# Fitting a minibinder to a HigA antitoxin

The surface this binder covers is built from helices and loops, with hydrophobic side chains lying among polar and charged ones. It belongs to a HigA family addiction module antitoxin from an uncultured Roseobacter species, and the binder is a helical protein of 67 residues.

Target sequence: MIALANPRHPREILSVEFIDKMKLTSKSVADSVFLAEDDIESIIAGTIDFTADLALRLSAFFGTTPDFWTALQQSYDLSLVRGNDRLQAKLGRIVPTMAIDIQRSTPY

Starting binder sequence: SRLQELVERVRREPSPENKEALAQELVSFGGPAGAVRTIIENNQAQYGPLFTEEEAEEILRRVREAQ

Co-folded model of the target and the binder:
Amino acid sequence: MIALANPRHPREILSVEFIDKMKLTSKSVADSVFLAEDDIESIIAGTIDFTADLALRLSAFFGTTPDFWTALQQSYDLSLVRGNDRLQAKLGRIVPTMAIDIQRSTPY
Amino acid sequence: SRLQELVERVRREPSPENKEALAQELVSFGGPAGAVRTIIENNQAQYGPLFTEEEAEEILRRVREAQ
């Protein structure tokens, strides 16, 4: 049951698998990682992405690697692009540089 | 990233060695099993199957034991 499930937003993971599971609050997490409570709430609400700075703070507090948080955000961002049919149609029309045999040059 | 590189290796050549390298990276993350499951599910939604159900559940068991 793991194959091709709907992607989960990173805010749900932070909220459900960390904050709620450990019986913490947005305020206590924010205080612990030297952020404003509104910053944590904005991350949970999904209005800002996980940055490298955030990943380092959360990793230090929760004991994960920073790569965990960035991998989580990156996989979600890519899943949104996959569902964008207009973009996918445009991507299908891009000619890869390896398929271009003619290098721009001046014949002499 | 290291995770994307390992995912791509499994996608192209789903050998036991490539799957184990990806599994070790997932276990090394230090996150709870539910979060690691989400990473697996998101990558499989994006790139197609990487693990069988049995393989994925074994990875999650290893994550829980590492906690």

Every structure and outcome here comes from a computer prediction, with nothing measured in a lab. Each trial modifies the best design so far. Target residues are always marked as such, and all others belong to the binder.

## The helices and their adjoining loops

Problem: What does Q4Y+G30T+E41W+Q46I do to the starting design?

Solution: It ranks lower and is set aside. The replacements put aromatic rings in the first and third helices and branched side chains at loop positions 30 and 46. Neither design has a reliable placement on the target, so contacts cannot explain the difference.

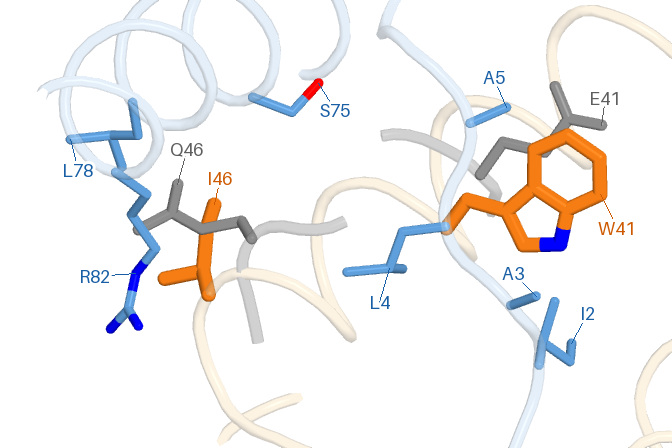
Q46I+E41W near target I2, L4, L78 and R82, with old side chains gray, new ones orange and target residues blue. The close-ups each come from a single predicted structure, whose polar contacts are dashed; a bond that most other predictions lack is treated as absent in the text.

Problem: How does F29L+T38Y+I39L+Y47K compare with the starting design?

Solution: It is a better predicted binder and becomes the best design so far, now with a defined position on the target. In the second helix, L29 rests against target D67 and F68 while its backbone hydrogen-bonds to target T65. In the third, Y38 lies against target R8, I13 and E17, and L39 meets target A71 and L72. Loop residue K47 reaches target R82. The leucines and the ring plausibly cover hydrophobic surface, though no replacement can be credited alone.

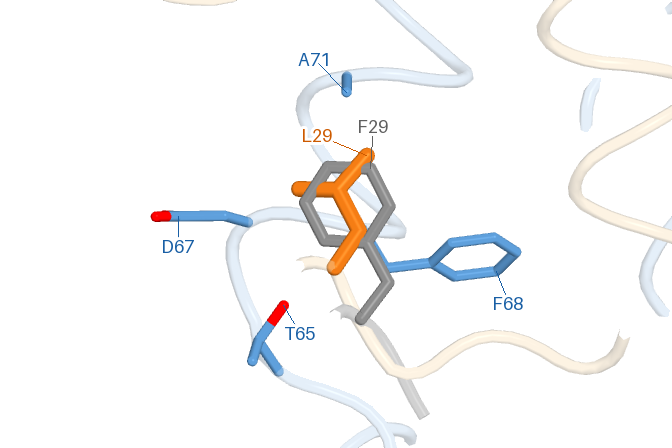
F29L beside target T65, D67, F68 and A71.

Problem: What follows from G30L+R37K+Y38F+N43F, in a loop and the third helix?

Solution: The calculation strongly disfavors it, and the binder's placement becomes uncertain. G30 and R37 make only glancing contact beforehand, but N43 hydrogen-bonds to target S75, which a phenylalanine side chain cannot do. That loss, the missing hydroxyl at 38 or the bulk at 30 could each contribute.

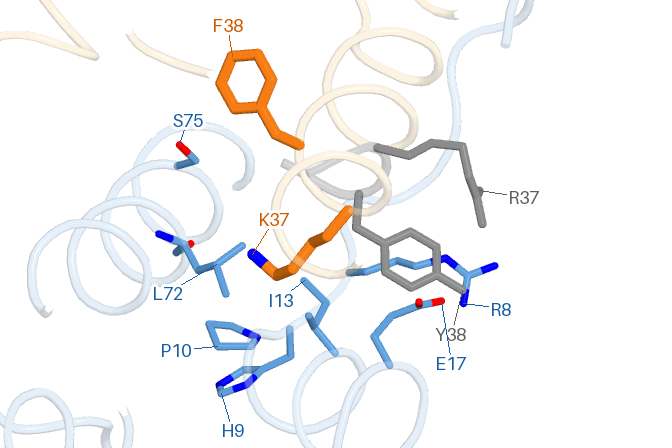
R37K+Y38F overlaid on the earlier design's pose, near target R8, I13, E17 and L72.

Problem: Where does Q4L+A35E+N43D+A45S rank?

Solution: Far lower, with no dependable binding arrangement. In the best design so far, Q4 hydrogen-bonds to target S75 and R82, and leucine has no polar group to take over. A35, in the third helix, sits against target E17, F18 and F68, so glutamate there would probably bring a negative charge close to another, beside aromatic rings.

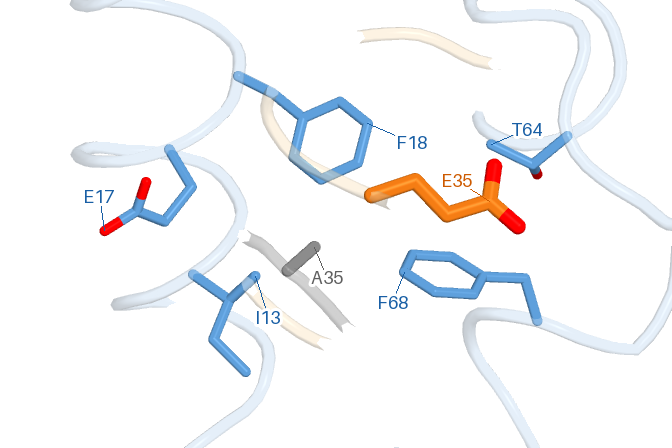
A35E with target I13, E17, F18 and F68.

Problem: How does the design respond to L3P+A35L+Q46A?

Solution: It becomes a much poorer predicted binder and has no clear place on the target. L3 only brushes target A71 and S75, but proline may disturb the first helix. Leucine suits the aromatic neighbors of position 35 chemically, yet may be too large for the space. Alanine also shortens the side chain that reaches target G83.

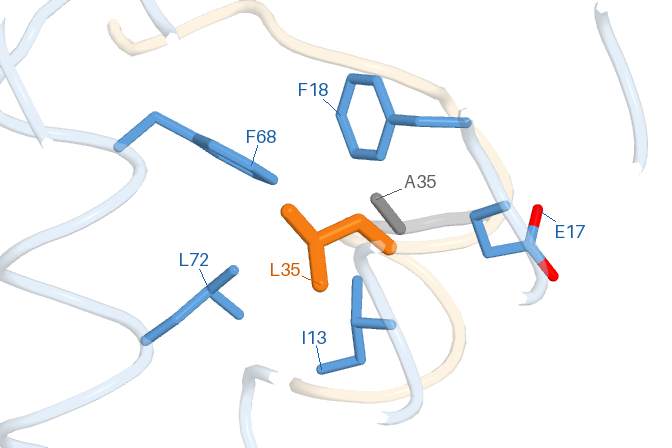
A35L superimposed on the earlier design's pose, among target I13, E17, F18 and F68.

Problem: What is the effect of G30K+L39I?

Solution: The pair is predicted to weaken binding greatly, leaving no trustworthy model of the complex. Lysine replaces a flexible glycine that skims target G63, T64 and T65. Isoleucine branches closer to the backbone than leucine and may fit target A71 and L72 less well. Either could be responsible.

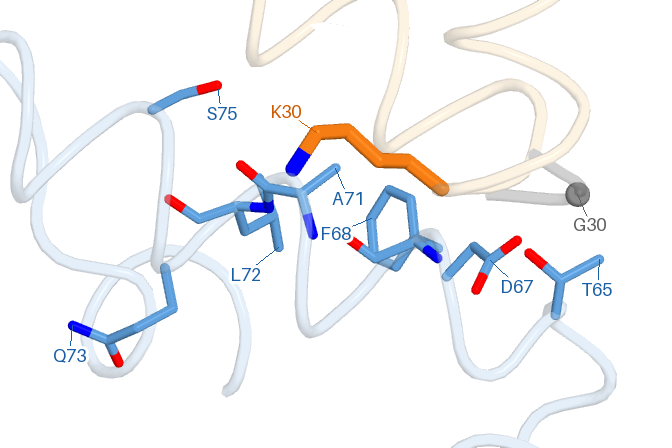
G30K placed on the earlier design's pose, with target T65, D67 and F68.

## The third helix and the flanking first helix

Problem: What happens with A35G+P49E, in the third helix and the loop beyond it?

Solution: The design ranks far higher, and both replacements are carried forward. Where alanine presses on target E17, F18 and F68, glycine only grazes the surface. Nearby, P32 now rests on target F68, and Y38 gains a hydrogen bond to the backbone of target R8 while leaving target E17. N42 and Q46 lose some packing, and R11 comes near the like charge of target R82.

Removing a methyl group may let the helix settle differently. Position 49 has no lasting target contact in either form, but an indirect contribution from P49E cannot be excluded.

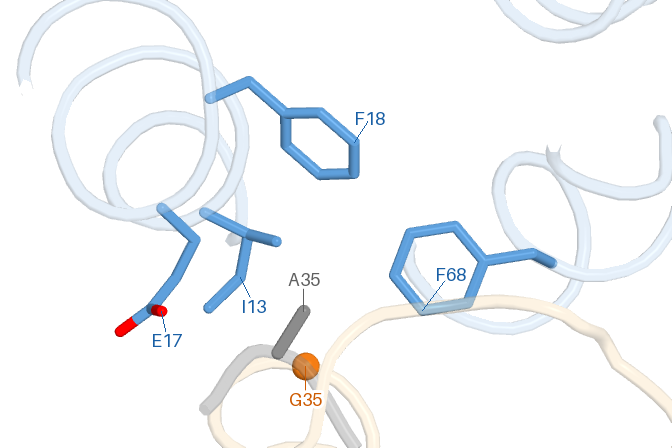
A35G facing target I13, E17, F18 and F68.

Problem: How does S1F+Q4M+R11P fare, in and just before the first helix?

Solution: It is heavily disfavored by the calculation. F1 lies against target D67 and A71, giving up serine's hydrogen bond to target Q74. M4 still touches target Q74 but loses target L78 and the hydrogen bonds to target S75 and R82. P11 removes the positive charge near target R82, at the risk of kinking the helix. New contacts from N42 and Q46 apparently do not compensate.

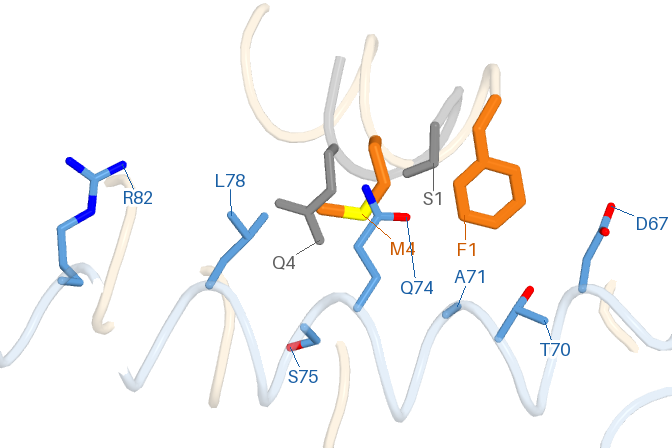
S1F+Q4M near target D67, A71, Q74, S75 and R82.

Problem: What does G30K+G34F+G35W do?

Solution: It gives a much poorer predicted binder whose position is unresolved. All three glycines lightly touch the target, with G34 and G35 facing target I13 and E17. Large rings there may hold the third helix away, although G30K could also explain the drop.

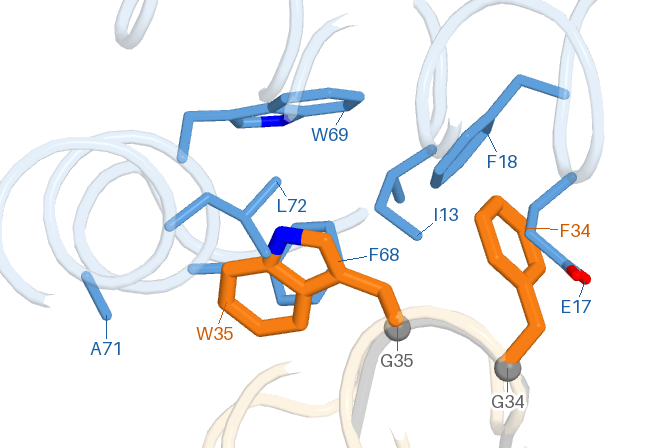
G34F+G35W overlaid on the earlier design's pose, near target I13, E17, F18 and F68.

Problem: How does R11L+Y38H+E41N+Q46S compare with the best design so far?

Solution: It ranks far lower. Y38 spans target R8, H9, P10, I13 and L72, whereas the smaller histidine reaches target R8, I13 and E17 and lacks the hydrogen bond to the backbone. N41 trades a salt bridge with target R8 for contact with target A5, and S1 and Q4 let go of target Q74. A looser hold around target R8 is a likely cost, despite S46 meeting target L78 and S79.

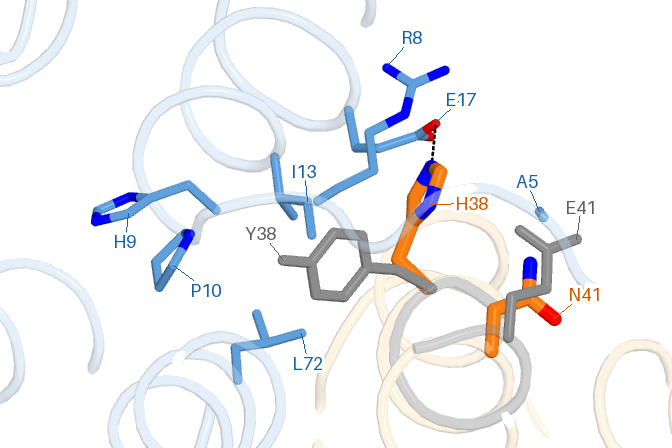
Y38H+E41N with target A5, R8, P10, I13 and E17.

## The second helix, the third helix and the loop between

Problem: What comes of G30A+Y38E?

Solution: Predicted binding weakens sharply, and the binder is no longer placed with confidence. Glutamate removes the ring that covers target P10, I13 and L72. That seems a more drastic change than a methyl group in the loop, but this trial does not separate them.

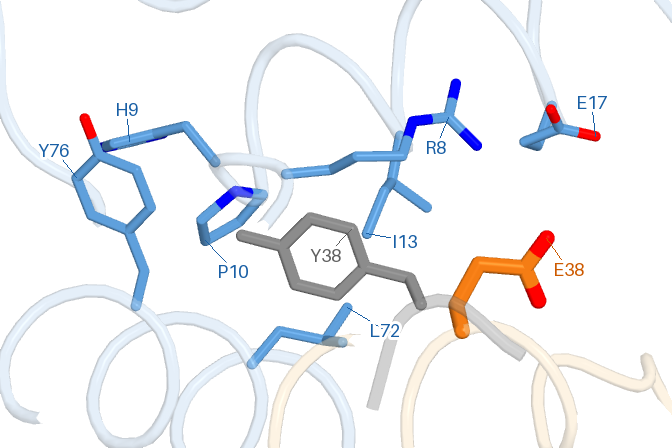
Y38E among target R8, P10, I13 and L72.

Problem: Where does E25Y+G34E, in the second and third helices, leave the design?

Solution: It ranks about the same and is not adopted. Y25 brushes target D67, where E25 has no lasting contact, and E34 leans on target E17. N42 gains contact with target S75 as L39 loses target F68. Position 34 apparently has room for a side chain, even an acidic one.

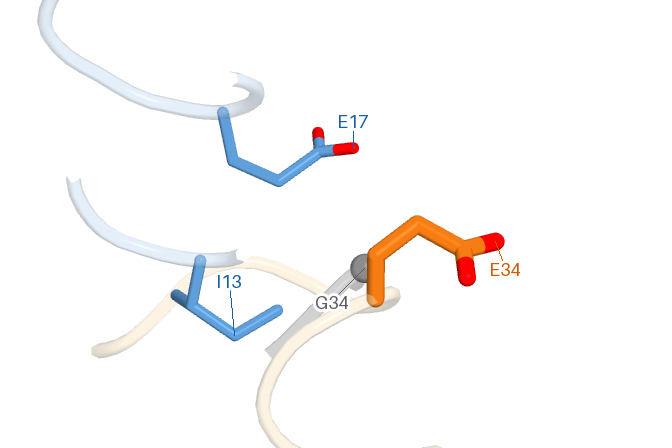
G34E beside target I13 and E17.

Problem: What is the result of G34E+Y38E+L39M, all in the third helix?

Solution: The calculation strongly disfavors it. M39 keeps leucine's partners, and E38 still hydrogen-bonds to the backbone of target R8, but it no longer covers target H9, P10 or I13. E41 loses its salt bridge with target R8, and E34 sits near the like charge of target E17. The hydrogen bond at 38 thus seems insufficient without the ring, though added negative charge may share the blame.

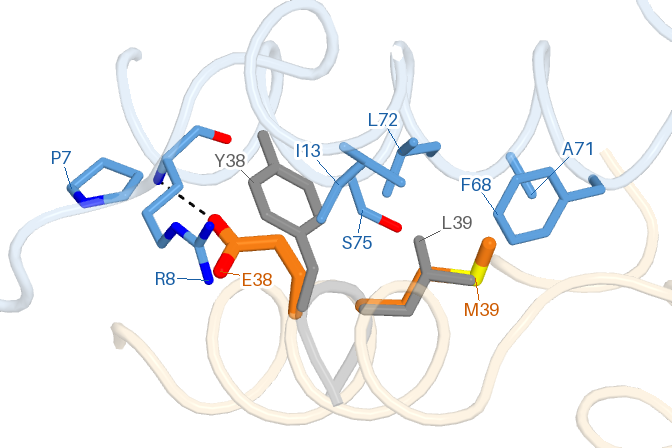
Y38E+L39M near target R8, I13, F68, A71 and L72.

Problem: How does S1T+L29T+L39Q+N43S affect the design?

Solution: It is a far poorer predicted binder, with no settled position. Both leucines that cover target F68 become more polar, probably a poor match for that hydrophobic patch. The residues that hydrogen-bond to target Q74 and S75 change too, so the cause may be shared.

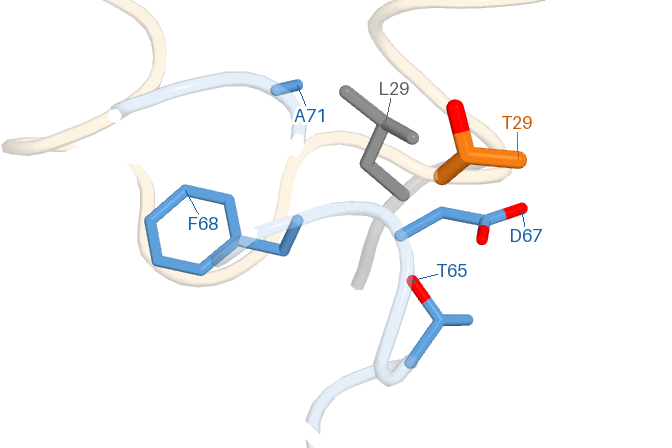
L29T superimposed on the earlier design's pose, with target T65, D67, F68 and A71.

Problem: What about G35A+Y38T, which restores the starting residues at both positions?

Solution: It ranks much lower. A35 rests on target F68. T38 hydrogen-bonds to target R8 and touches target I13 but falls short of target H9, P10 and L72. The hydrogen bond to target S75 passes from N43 to N42. Both the lost ring and the restored methyl group are plausible costs.

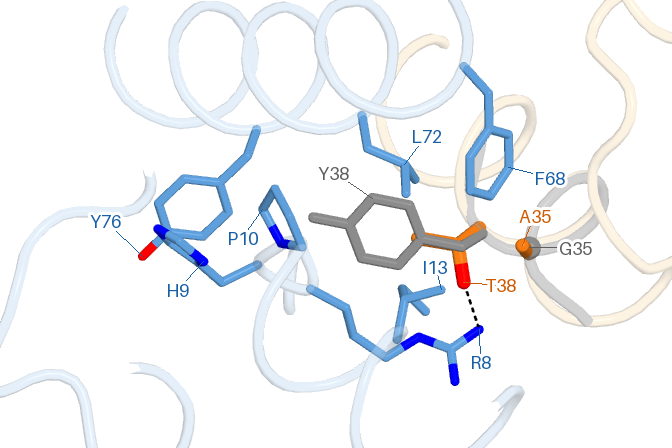
G35A+Y38T with target R8, P10, I13, F68 and L72.

Problem: What happens with E25Y+G30A+N42Q?

Solution: The set is predicted to strengthen binding and is kept. A30 sits against target T64, which glycine only skims, and P32 gains contact with target E17. Y25 lightly touches target D67, while Q42, like N42, grazes the surface around target R8 and S75. Y38 loses target H9, and L39 loses target F68. A snugger loop may explain the gain, though no replacement is isolated. Since alanine is tolerated here, Y38E looks the likelier cause of the drop with G30A+Y38E.

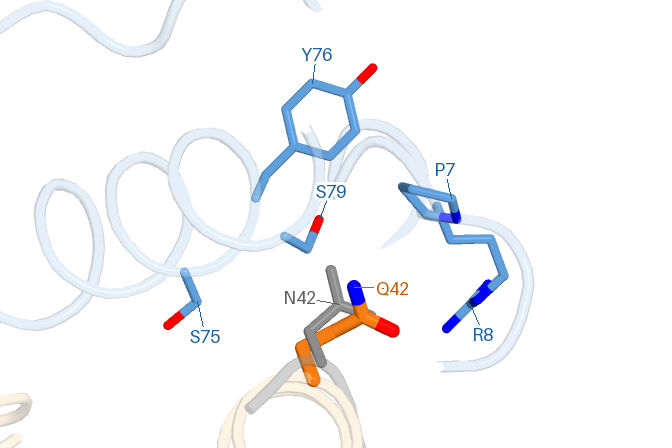
N42Q near target P7, R8, S75, Y76 and S79.

## The whole interface

The best design overall carries E25Y+F29L+G30A+A35G+T38Y+I39L+N42Q+Y47K+P49E. It ranks far higher than the start, and its interface is predicted with confidence.

Final binder sequence: SRLQELVERVRREPSPENKEALAQYLVSLAGPAGGVRYLIEQNQAQKGELFTEEEAEEILRRVREAQ

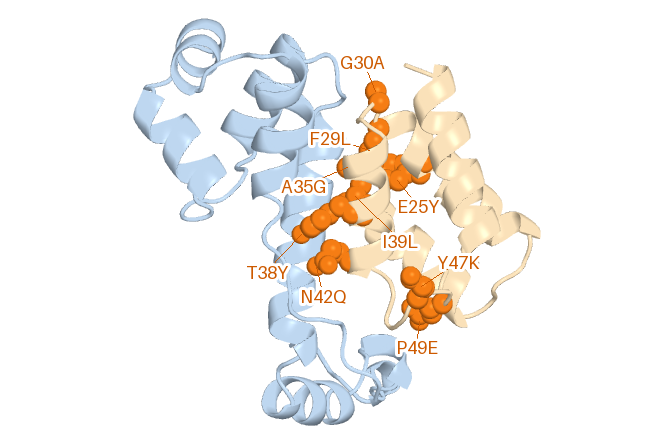
The final complex, with the target pale blue, the binder pale orange and side chains that differ from the start as orange spheres.

The predictions favor a hydrophobic center: L29 on target F68, P32 on target F18 and F68, and L39 on target A71 and L72. Beside it they favor tyrosine at 38, which covers target P10, I13 and L72 and hydrogen-bonds to the backbone of target R8. Small residues suit the close approaches, with alanine or glycine at 30 and glycine at 35. Polar residues complete the interface, as S1, Q4 and N43 hydrogen-bond to target Q74, R82 and S75, respectively.

The calculation disfavors designs with bulky or charged side chains at 30 or 35, substitutes for tyrosine at 38, polar residues at 29 and 39, or hydrophobic ones at 1, 4 and 43. Because every trial combines replacements, these preferences are inferred from patterns across the predictions.